Mutations in a minibinder against a DUF4440 domain-containing protein

The target was a DUF4440 domain-containing protein: MRSLPLFILSFFIIQHALAQDKDDQTIRKVLSDQTIAWNKGNIEDFMKGYWNNDSLMFIGKNGVTYGYQNTLMNYKKNYNNADAMGTLSFDLIKVQRLSPEYYFVVGKWHLKRSIGDVGGHYNLLFRKVNGTWVIVADHSS

The starting minibinder was: MTQQEIEEQQFVLANFEDFADRLAASLDQADQNGGDPQTPPLKFAREVLRAMQAHAQARRERLEAQ

Computed backbone of the complex, before any changes:
């Protein structure tokens, strides 16, 4: 009468669902923390959402910037004062699990600035690296 | 799947395909500029591109079967 295989399968299904919910919450928290850091004027803390590795990809209008340090330097150059940084917000359109190790995020970004607002879309590829979810590729337009 | 779910999946897939296309174009430009494809950043970028293209093809086929 009791089906031990069904109990074992149900346990694995429940554990997978809980892991997916936790990962979704972690992805959303990484992005929320980025806006908090930016809005404190802290580009270094904002960069903590990114993979600290030479293989990080930032895909912009002029091609790919490779590496965490190059990406950080570009942010500091392009946003070198409080008026340029403004106030950042995100609108997450979709947070999509691709696999246990990859997420894809489609969203909008907006900077409210006294010198003129700017904004656009981003597509972010997240990877779980050593147990931590980080952005490994960013296509911002 | 509902029609709304199909449309959401198509939107996300289109963004994913655009991402992959832009990465492919950037890697072609690196090749034209004499970049060494064996450096870790370019190796990782090509691995990501191959995985994204395979994933996009599989998802496109599933959506077209809907």
């Amino acid at each position: 009468m009791r089906s031990l295989p069904l109990f074992i399968l149900s346990f694995f299904i429940i554990q997978h669902a809980l892991a997916q919910d936790k990962d979704d919450q972690t992805i959303r928290k990484v992005l929320s923390d980025q806006t908090i850091a930016w809005n404190k004027g802290n580009i270094e803390d904002f960069m903590k959402g990114y993979w600290n590795n030479d293989s990080l990809m930032f895909i912009g209008k002029n091609g790919v910037t490779y590496g965490y340090q190059n990406t950080l330097m570009n942010y500091k150059k392009n946003y070198n004062n409080a008026d340029a940084m403004g106030t950042l917000s995100f609108d997450l359109i979709k947070v999509q699990r691709l696999s246990p190790e990859y997420y894809f995020v489609v969203g909008k970004w907006h900077l409210k600035r006294s010198i003129g607002d700017v904004g656009g879309h981003y597509n972010l590829l997240f990877r779980k690296v050593n147990g931590t979810w980080v952005i490994v590729a960013d296509h911002s337009s | 799947m509902t029609q709304q779910e199909i449309e959401e999946q198509q939107f996300v897939l289109a963004n994913f395909e655009d991402f992959a296309d832009r990465l492919a174009a950037s890697l072609d430009q690196a090749d034209q500029n004499g970049g060494d494809p064996q450096t870790p950043p370019l190796k990782f970028a090509r691995e990501v591109l191959r995985a994204m293209q395979a994933h996009a093809q599989a998802r496109r086929e599933r959506l077209e079967a809907q």

All structures and outcomes described here are computed predictions, plausible but untested by experiment.

The binder bearing R22→D was predicted to stick to the target far better than the starting design. On the binder's first helix, R22 had rested against the target's H139 and hydrogen-bonded to it, and D22 did both as well. Nearby, the binder's F19 gained a contact with target L125. A short, acidic side chain may suit the histidine's surroundings better than a long, positive one, although the contacts alone hardly explained so large a gain. This variant became the reference, the design on which further mutations were made and judged.

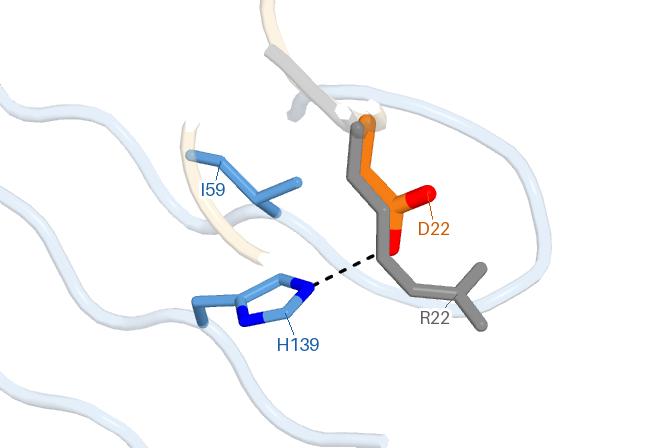
Binder mutation R22→D, with the old side chain in gray, the new one in orange, and target residues I59 and H139 in blue. Only one of the repeated predictions is pictured each time, with dashes for its possible hydrogen bonds; the description keeps to bonds found in a majority of the models.

For F16→H, the call was that predicted binding stayed flat. The binder's F16, on the first helix, had lain against target L98 and F104. The smaller, more polar histidine kept only F104, and the binder's F19 lost its contact with target L125. Neither lost contact seemed essential, and the reference kept F16.

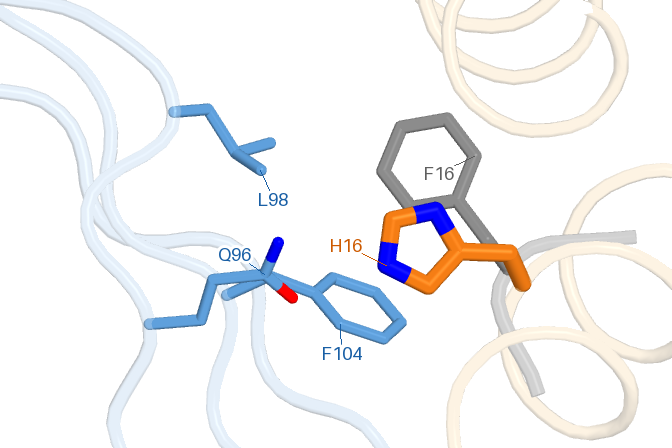
Binder mutation F16→H beside target residues Q96, L98 and F104.

F19→Y was a large loss for modelled binding. From the middle of the first helix, the binder's F19 reached into the target's strands among I59, F104, N123, L125, A137 and H139. Tyrosine kept all of these except L125. Since it differs only by a hydroxyl, I would infer that this largely nonpolar site had no room for the extra oxygen, or no good hydrogen-bond partner to repay its burial. F19 stayed.

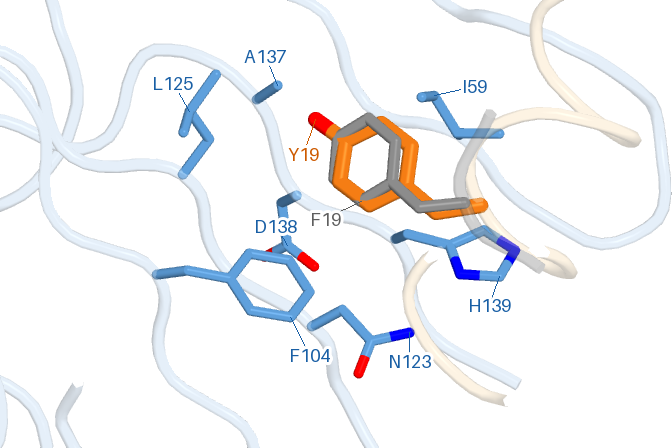
Binder mutation F19→Y among target residues I59, F104, N123, L125, A137 and H139.

F16→M was flagged in the prediction as probably tighter than the reference. Methionine touched target L98 and F104, just as phenylalanine had, and the binder's Q9 picked up a hydrogen bond to target Q96. A flexible, nonpolar chain may fit this patch more comfortably than a rigid ring, whether phenylalanine or histidine. M16 joined D22 in the reference.

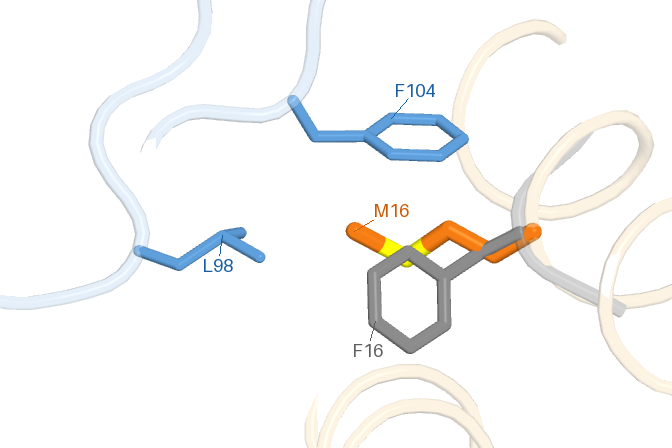
Binder mutation F16→M beside target residues L98 and F104.

With F11→Q, the binder was expected to hold the target far less well than the reference did. The binder's F11, early in the first helix, had covered target I93 and V106, whereas glutamine only grazed I93. Those branched hydrocarbon side chains suit a broad aromatic face and offer an amide nothing to bond with, so the loss of hydrophobic burial was the likely cause. The mutation was dropped.

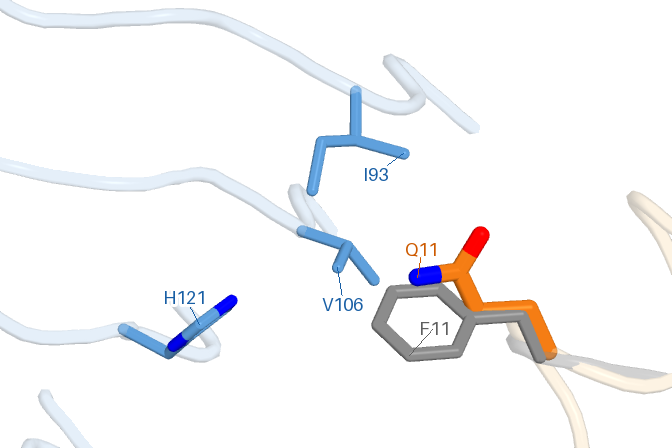
Binder mutation F11→Q with target residues I93, V106 and H121.

The computed verdict on P41→S was that binding held level. Near the start of the binder's second helix, serine sat against target S55 and Y66 as proline had, suggesting that the proline ring was not required. Elsewhere, binder Q9 lost its hydrogen bond to target Q96, and binder M16 and L23 drew away from target L98 and M57, respectively, at no evident cost. P41 was retained.

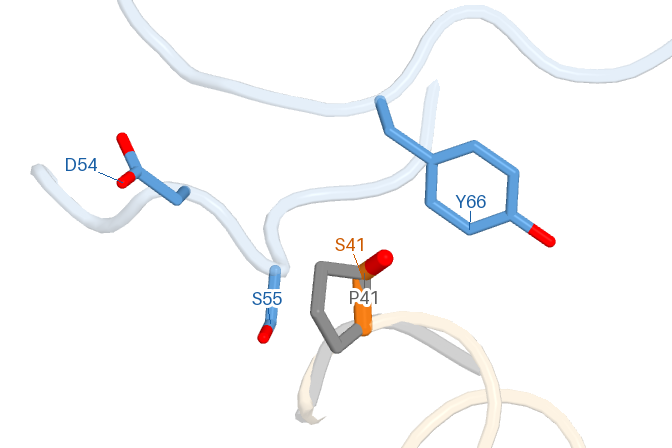
Binder mutation P41→S near target residues D54, S55 and Y66.

V12→L was neutral for predicted binding. In the reference, V12 on the binder's first helix leaned on target K94, while leucine reached target Q96 and F104 instead. Binder Q9 gave up its bond to target Q96, and binder N15 its contact with target F104. The larger side chain appeared to trade contacts of similar worth, and the reference was unchanged.

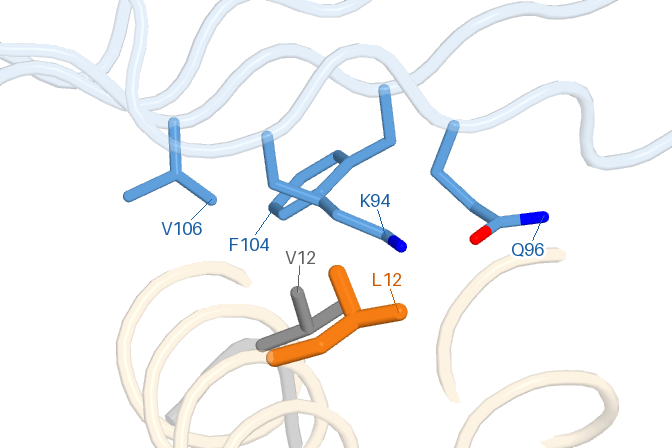
Binder mutation V12→L with target residues K94, Q96, F104 and V106.

Q9→Y came out as probably indistinguishable from the reference in modelled affinity. The glutamine, on the binder's first helix, had hydrogen-bonded to target Q96, but tyrosine found no lasting partner. The binder's R59 bonded to Q96 instead, binder E8 settled against target K94, and binder M16 lost touch with target L98. These shifts may have offset one another, and Q9 remained.

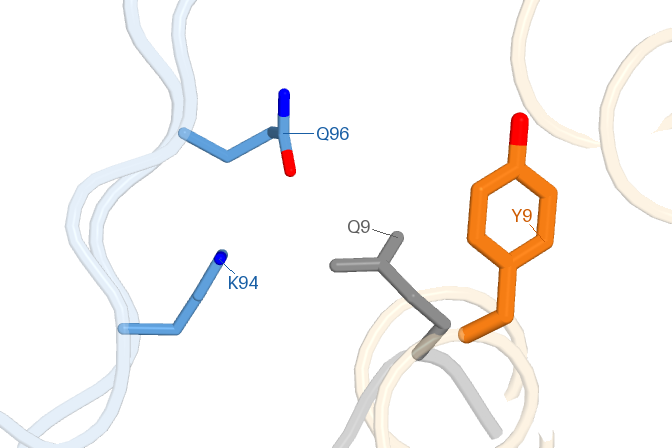
Binder mutation Q9→Y near target residues K94 and Q96.

The binder carrying Q9→A was predicted to stick about as well as the reference. Alanine removed the hydrogen bond to target Q96 and made no stable contact of its own, and this time nothing else moved to compensate. That bond therefore seemed to be worth little, as is common where water can satisfy the same polar groups. The reference again kept Q9.

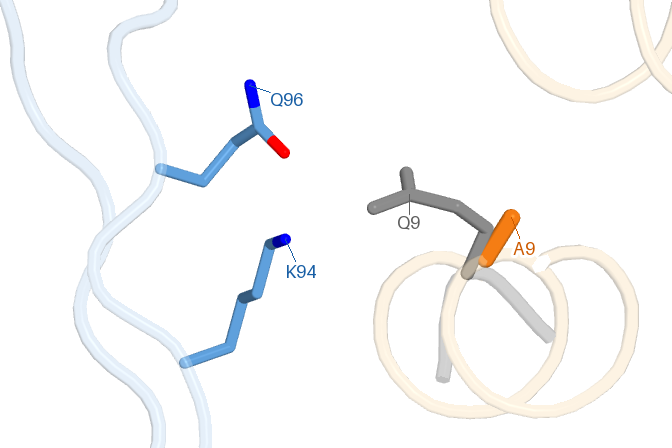
Binder mutation Q9→A near target residues K94 and Q96.

For V48→F, the call was that predicted binding fell sharply. V48, on the binder's second helix, had nestled against target M57 and L125. Phenylalanine kept both and also reached target W51 and V136, while binder F19 and A51 gained contacts with target N123 and Y102, respectively. However, the start of the helix loosened: binder P41 left target S55, binder L42 left target Y66, and binder F44 left target M57. The ring probably acted as a wedge, making contacts of its own while displacing its neighbours. V48 stayed.

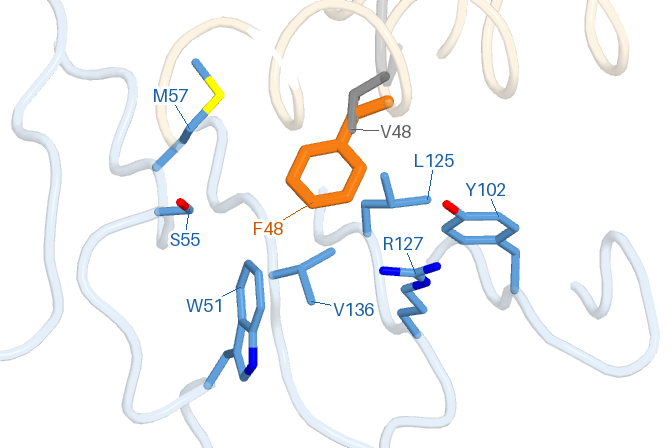
Binder mutation V48→F among target residues W51, S55, M57, Y102, L125 and V136.

A45→R was a heavy loss for computed binding. The binder's A45, a turn before V48, had fitted against target M57 and Y66. Arginine kept both and added a hydrogen bond to Y66, but the binder's L42 lost contact with that tyrosine. My reading is that the helix ran too close to the target here to house a long, charged side chain, even with a new bond. The alanine was kept.

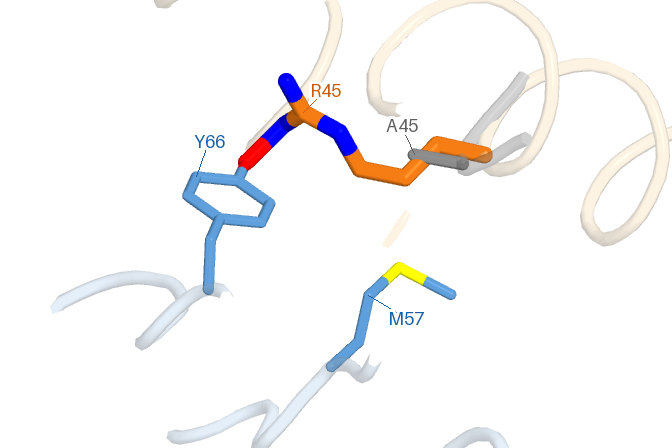
Binder mutation A45→R beside target residues M57 and Y66.

V12→M was flagged as probably no different from the reference in predicted affinity. Where valine had touched only target K94, methionine spread over K94, Q96, F104 and V106, and binder S26 gained a hydrogen bond to the backbone of target V64. In exchange, binder Q9 lost its bond to target Q96, and binder N15 lost both its contact with target F104 and its hydrogen bond to target N123. As with leucine, extra reach apparently came at the neighbours' expense, so V12 remained.

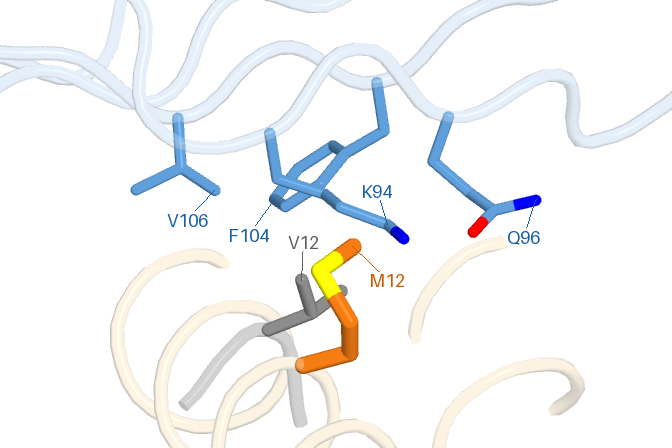
Binder mutation V12→M with target residues K94, Q96, F104 and V106.

The variant bearing both V12→E and D18→N was expected to stick far worse than the reference. Glutamate stayed against target K94 and formed a salt bridge with it, while binder residue 18, further along the first helix, only brushed target H139 in either form. Binder Q9 and N15 lost the same interactions as with V12→M, and binder R59 bonded to target Q96. A carboxylate may be costly near a hydrophobic patch that accepted valine, leucine and methionine, but removing the charge of D18 could also have mattered. Neither mutation was tested alone, and neither was kept.

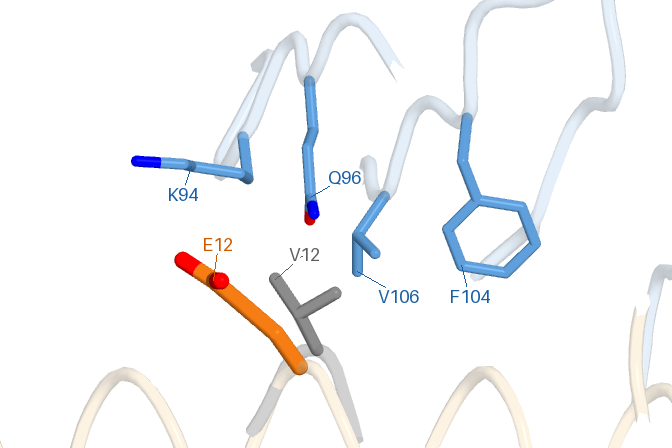
Binder mutation V12→E with target residues K94, Q96, F104 and V106.

For F19→Y together with F44→L, the computed verdict was that binding dropped steeply. This variant could not be placed reliably on the target, so its contacts were unknown. In the reference, F44 on the binder's second helix lay across target W51, S55, M57 and V136, a surface that leucine might cover less fully. Yet F19→Y had been very damaging by itself, so the result said little about position 44. Both phenylalanines stayed.

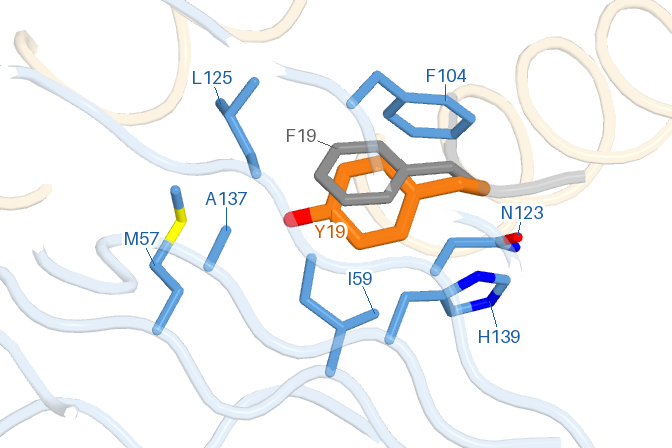
Binder mutation F19→Y, with the variant overlaid on the reference pose, among target residues including I59, F104, L125, A137 and H139.

The pair A20→I and A51→D was a gain for predicted binding. Binder residue 20, on the first helix, made no persistent target contact as either alanine or isoleucine. On the second helix, A51 had also lacked a partner, but D51 lay against target Y102 and hydrogen-bonded to it. Target R127 now met binder F44 and formed a salt bridge with binder E47, and binder V12 reached target Q96. Binder N15 lost a hydrogen bond to target N123, and binder L23 its contact with target M57. The aspartate offered the more visible explanation, but isoleucine might have helped by adjusting how the helices sat together, so the credit belonged to the pair. Both entered the reference.

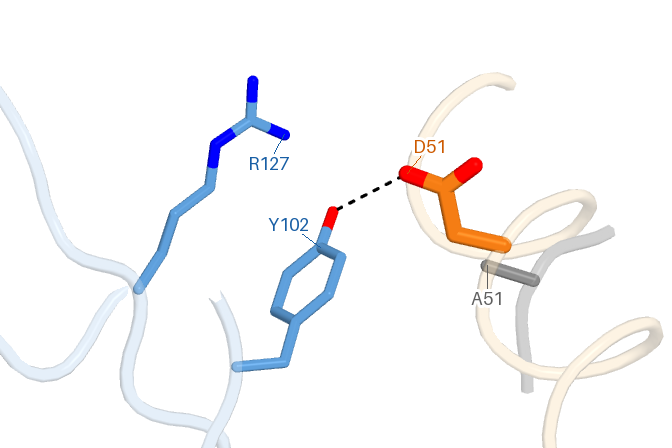
Binder mutation A51→D near target residues Y102 and R127.

N15→V combined with F19→Y was flagged in the prediction as probably much looser than the reference. On the binder's first helix, valine kept the asparagine's contacts with target F104, V106 and N123 but lost a backbone hydrogen bond to N123. Tyrosine again failed to keep target L125, and binder V12 and M52 parted from target Q96 and L98, respectively. The tyrosine could have accounted for the whole loss, which left the effect of V15 unresolved. The variant was set aside.

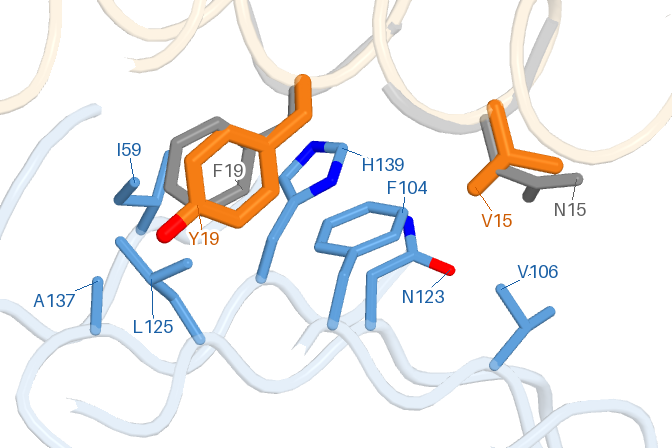
Binder mutations N15→V and F19→Y among target residues I59, F104, V106, N123, L125, A137 and H139.

The binder bearing E47→V was predicted to hold the target about as well as the reference. E47, on the binder's second helix, had formed a salt bridge with target R127, which valine merely skimmed. The ion pair apparently contributed little, perhaps because its attraction only just repaid the cost of drawing both charges out of water. E47 was retained.

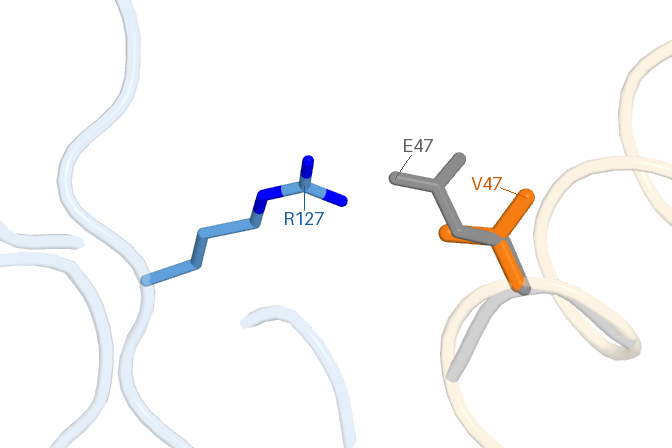
Binder mutation E47→V beside target residue R127.

The best design overall carried R22→D, F16→M, A20→I and A51→D. It was predicted to bind far better than the starting design, and its interface was modelled with confidence.

Its sequence was: MTQQEIEEQQFVLANMEDFIDDLAASLDQADQNGGDPQTPPLKFAREVLRDMQAHAQARRERLEAQ

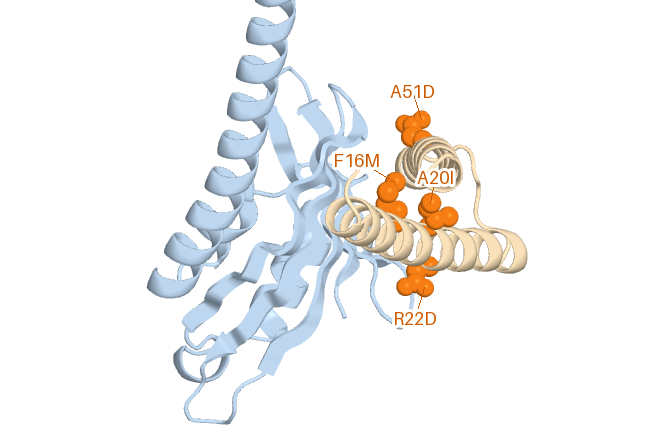
The whole final complex, with the target in pale blue, the binder in pale orange, and the side chains that differ from the start as orange spheres.

Taken together, the predictions favored a binder that laid well-fitted nonpolar side chains across the target's strands. On the first helix, that meant phenylalanine at position 11 over target I93 and V106, phenylalanine at 19 among target I59, F104, L125, A137 and H139, and methionine at 16 against target L98 and F104. On the second helix, they favored small residues, alanine at 45 and valine at 48, facing target Y66, M57 and L125. The binder's F44 covered the adjoining patch, though its contribution was never isolated. Around this core, they preferred aspartate to arginine at 22, beside target H139, and favored aspartate at 51, beside target Y102, at least in company with isoleucine at 20.

Binder positions 9, 41 and 47 tolerated the replacements tried, and position 12 accepted larger nonpolar side chains without benefit. The predictions argued against glutamine at 11, tyrosine at 19, arginine at 45, phenylalanine at 48, and glutamate at 12 paired with asparagine at 18. On this target, the size and polarity of the core side chains mattered more to predicted binding than simply adding a contact, hydrogen bond or salt bridge.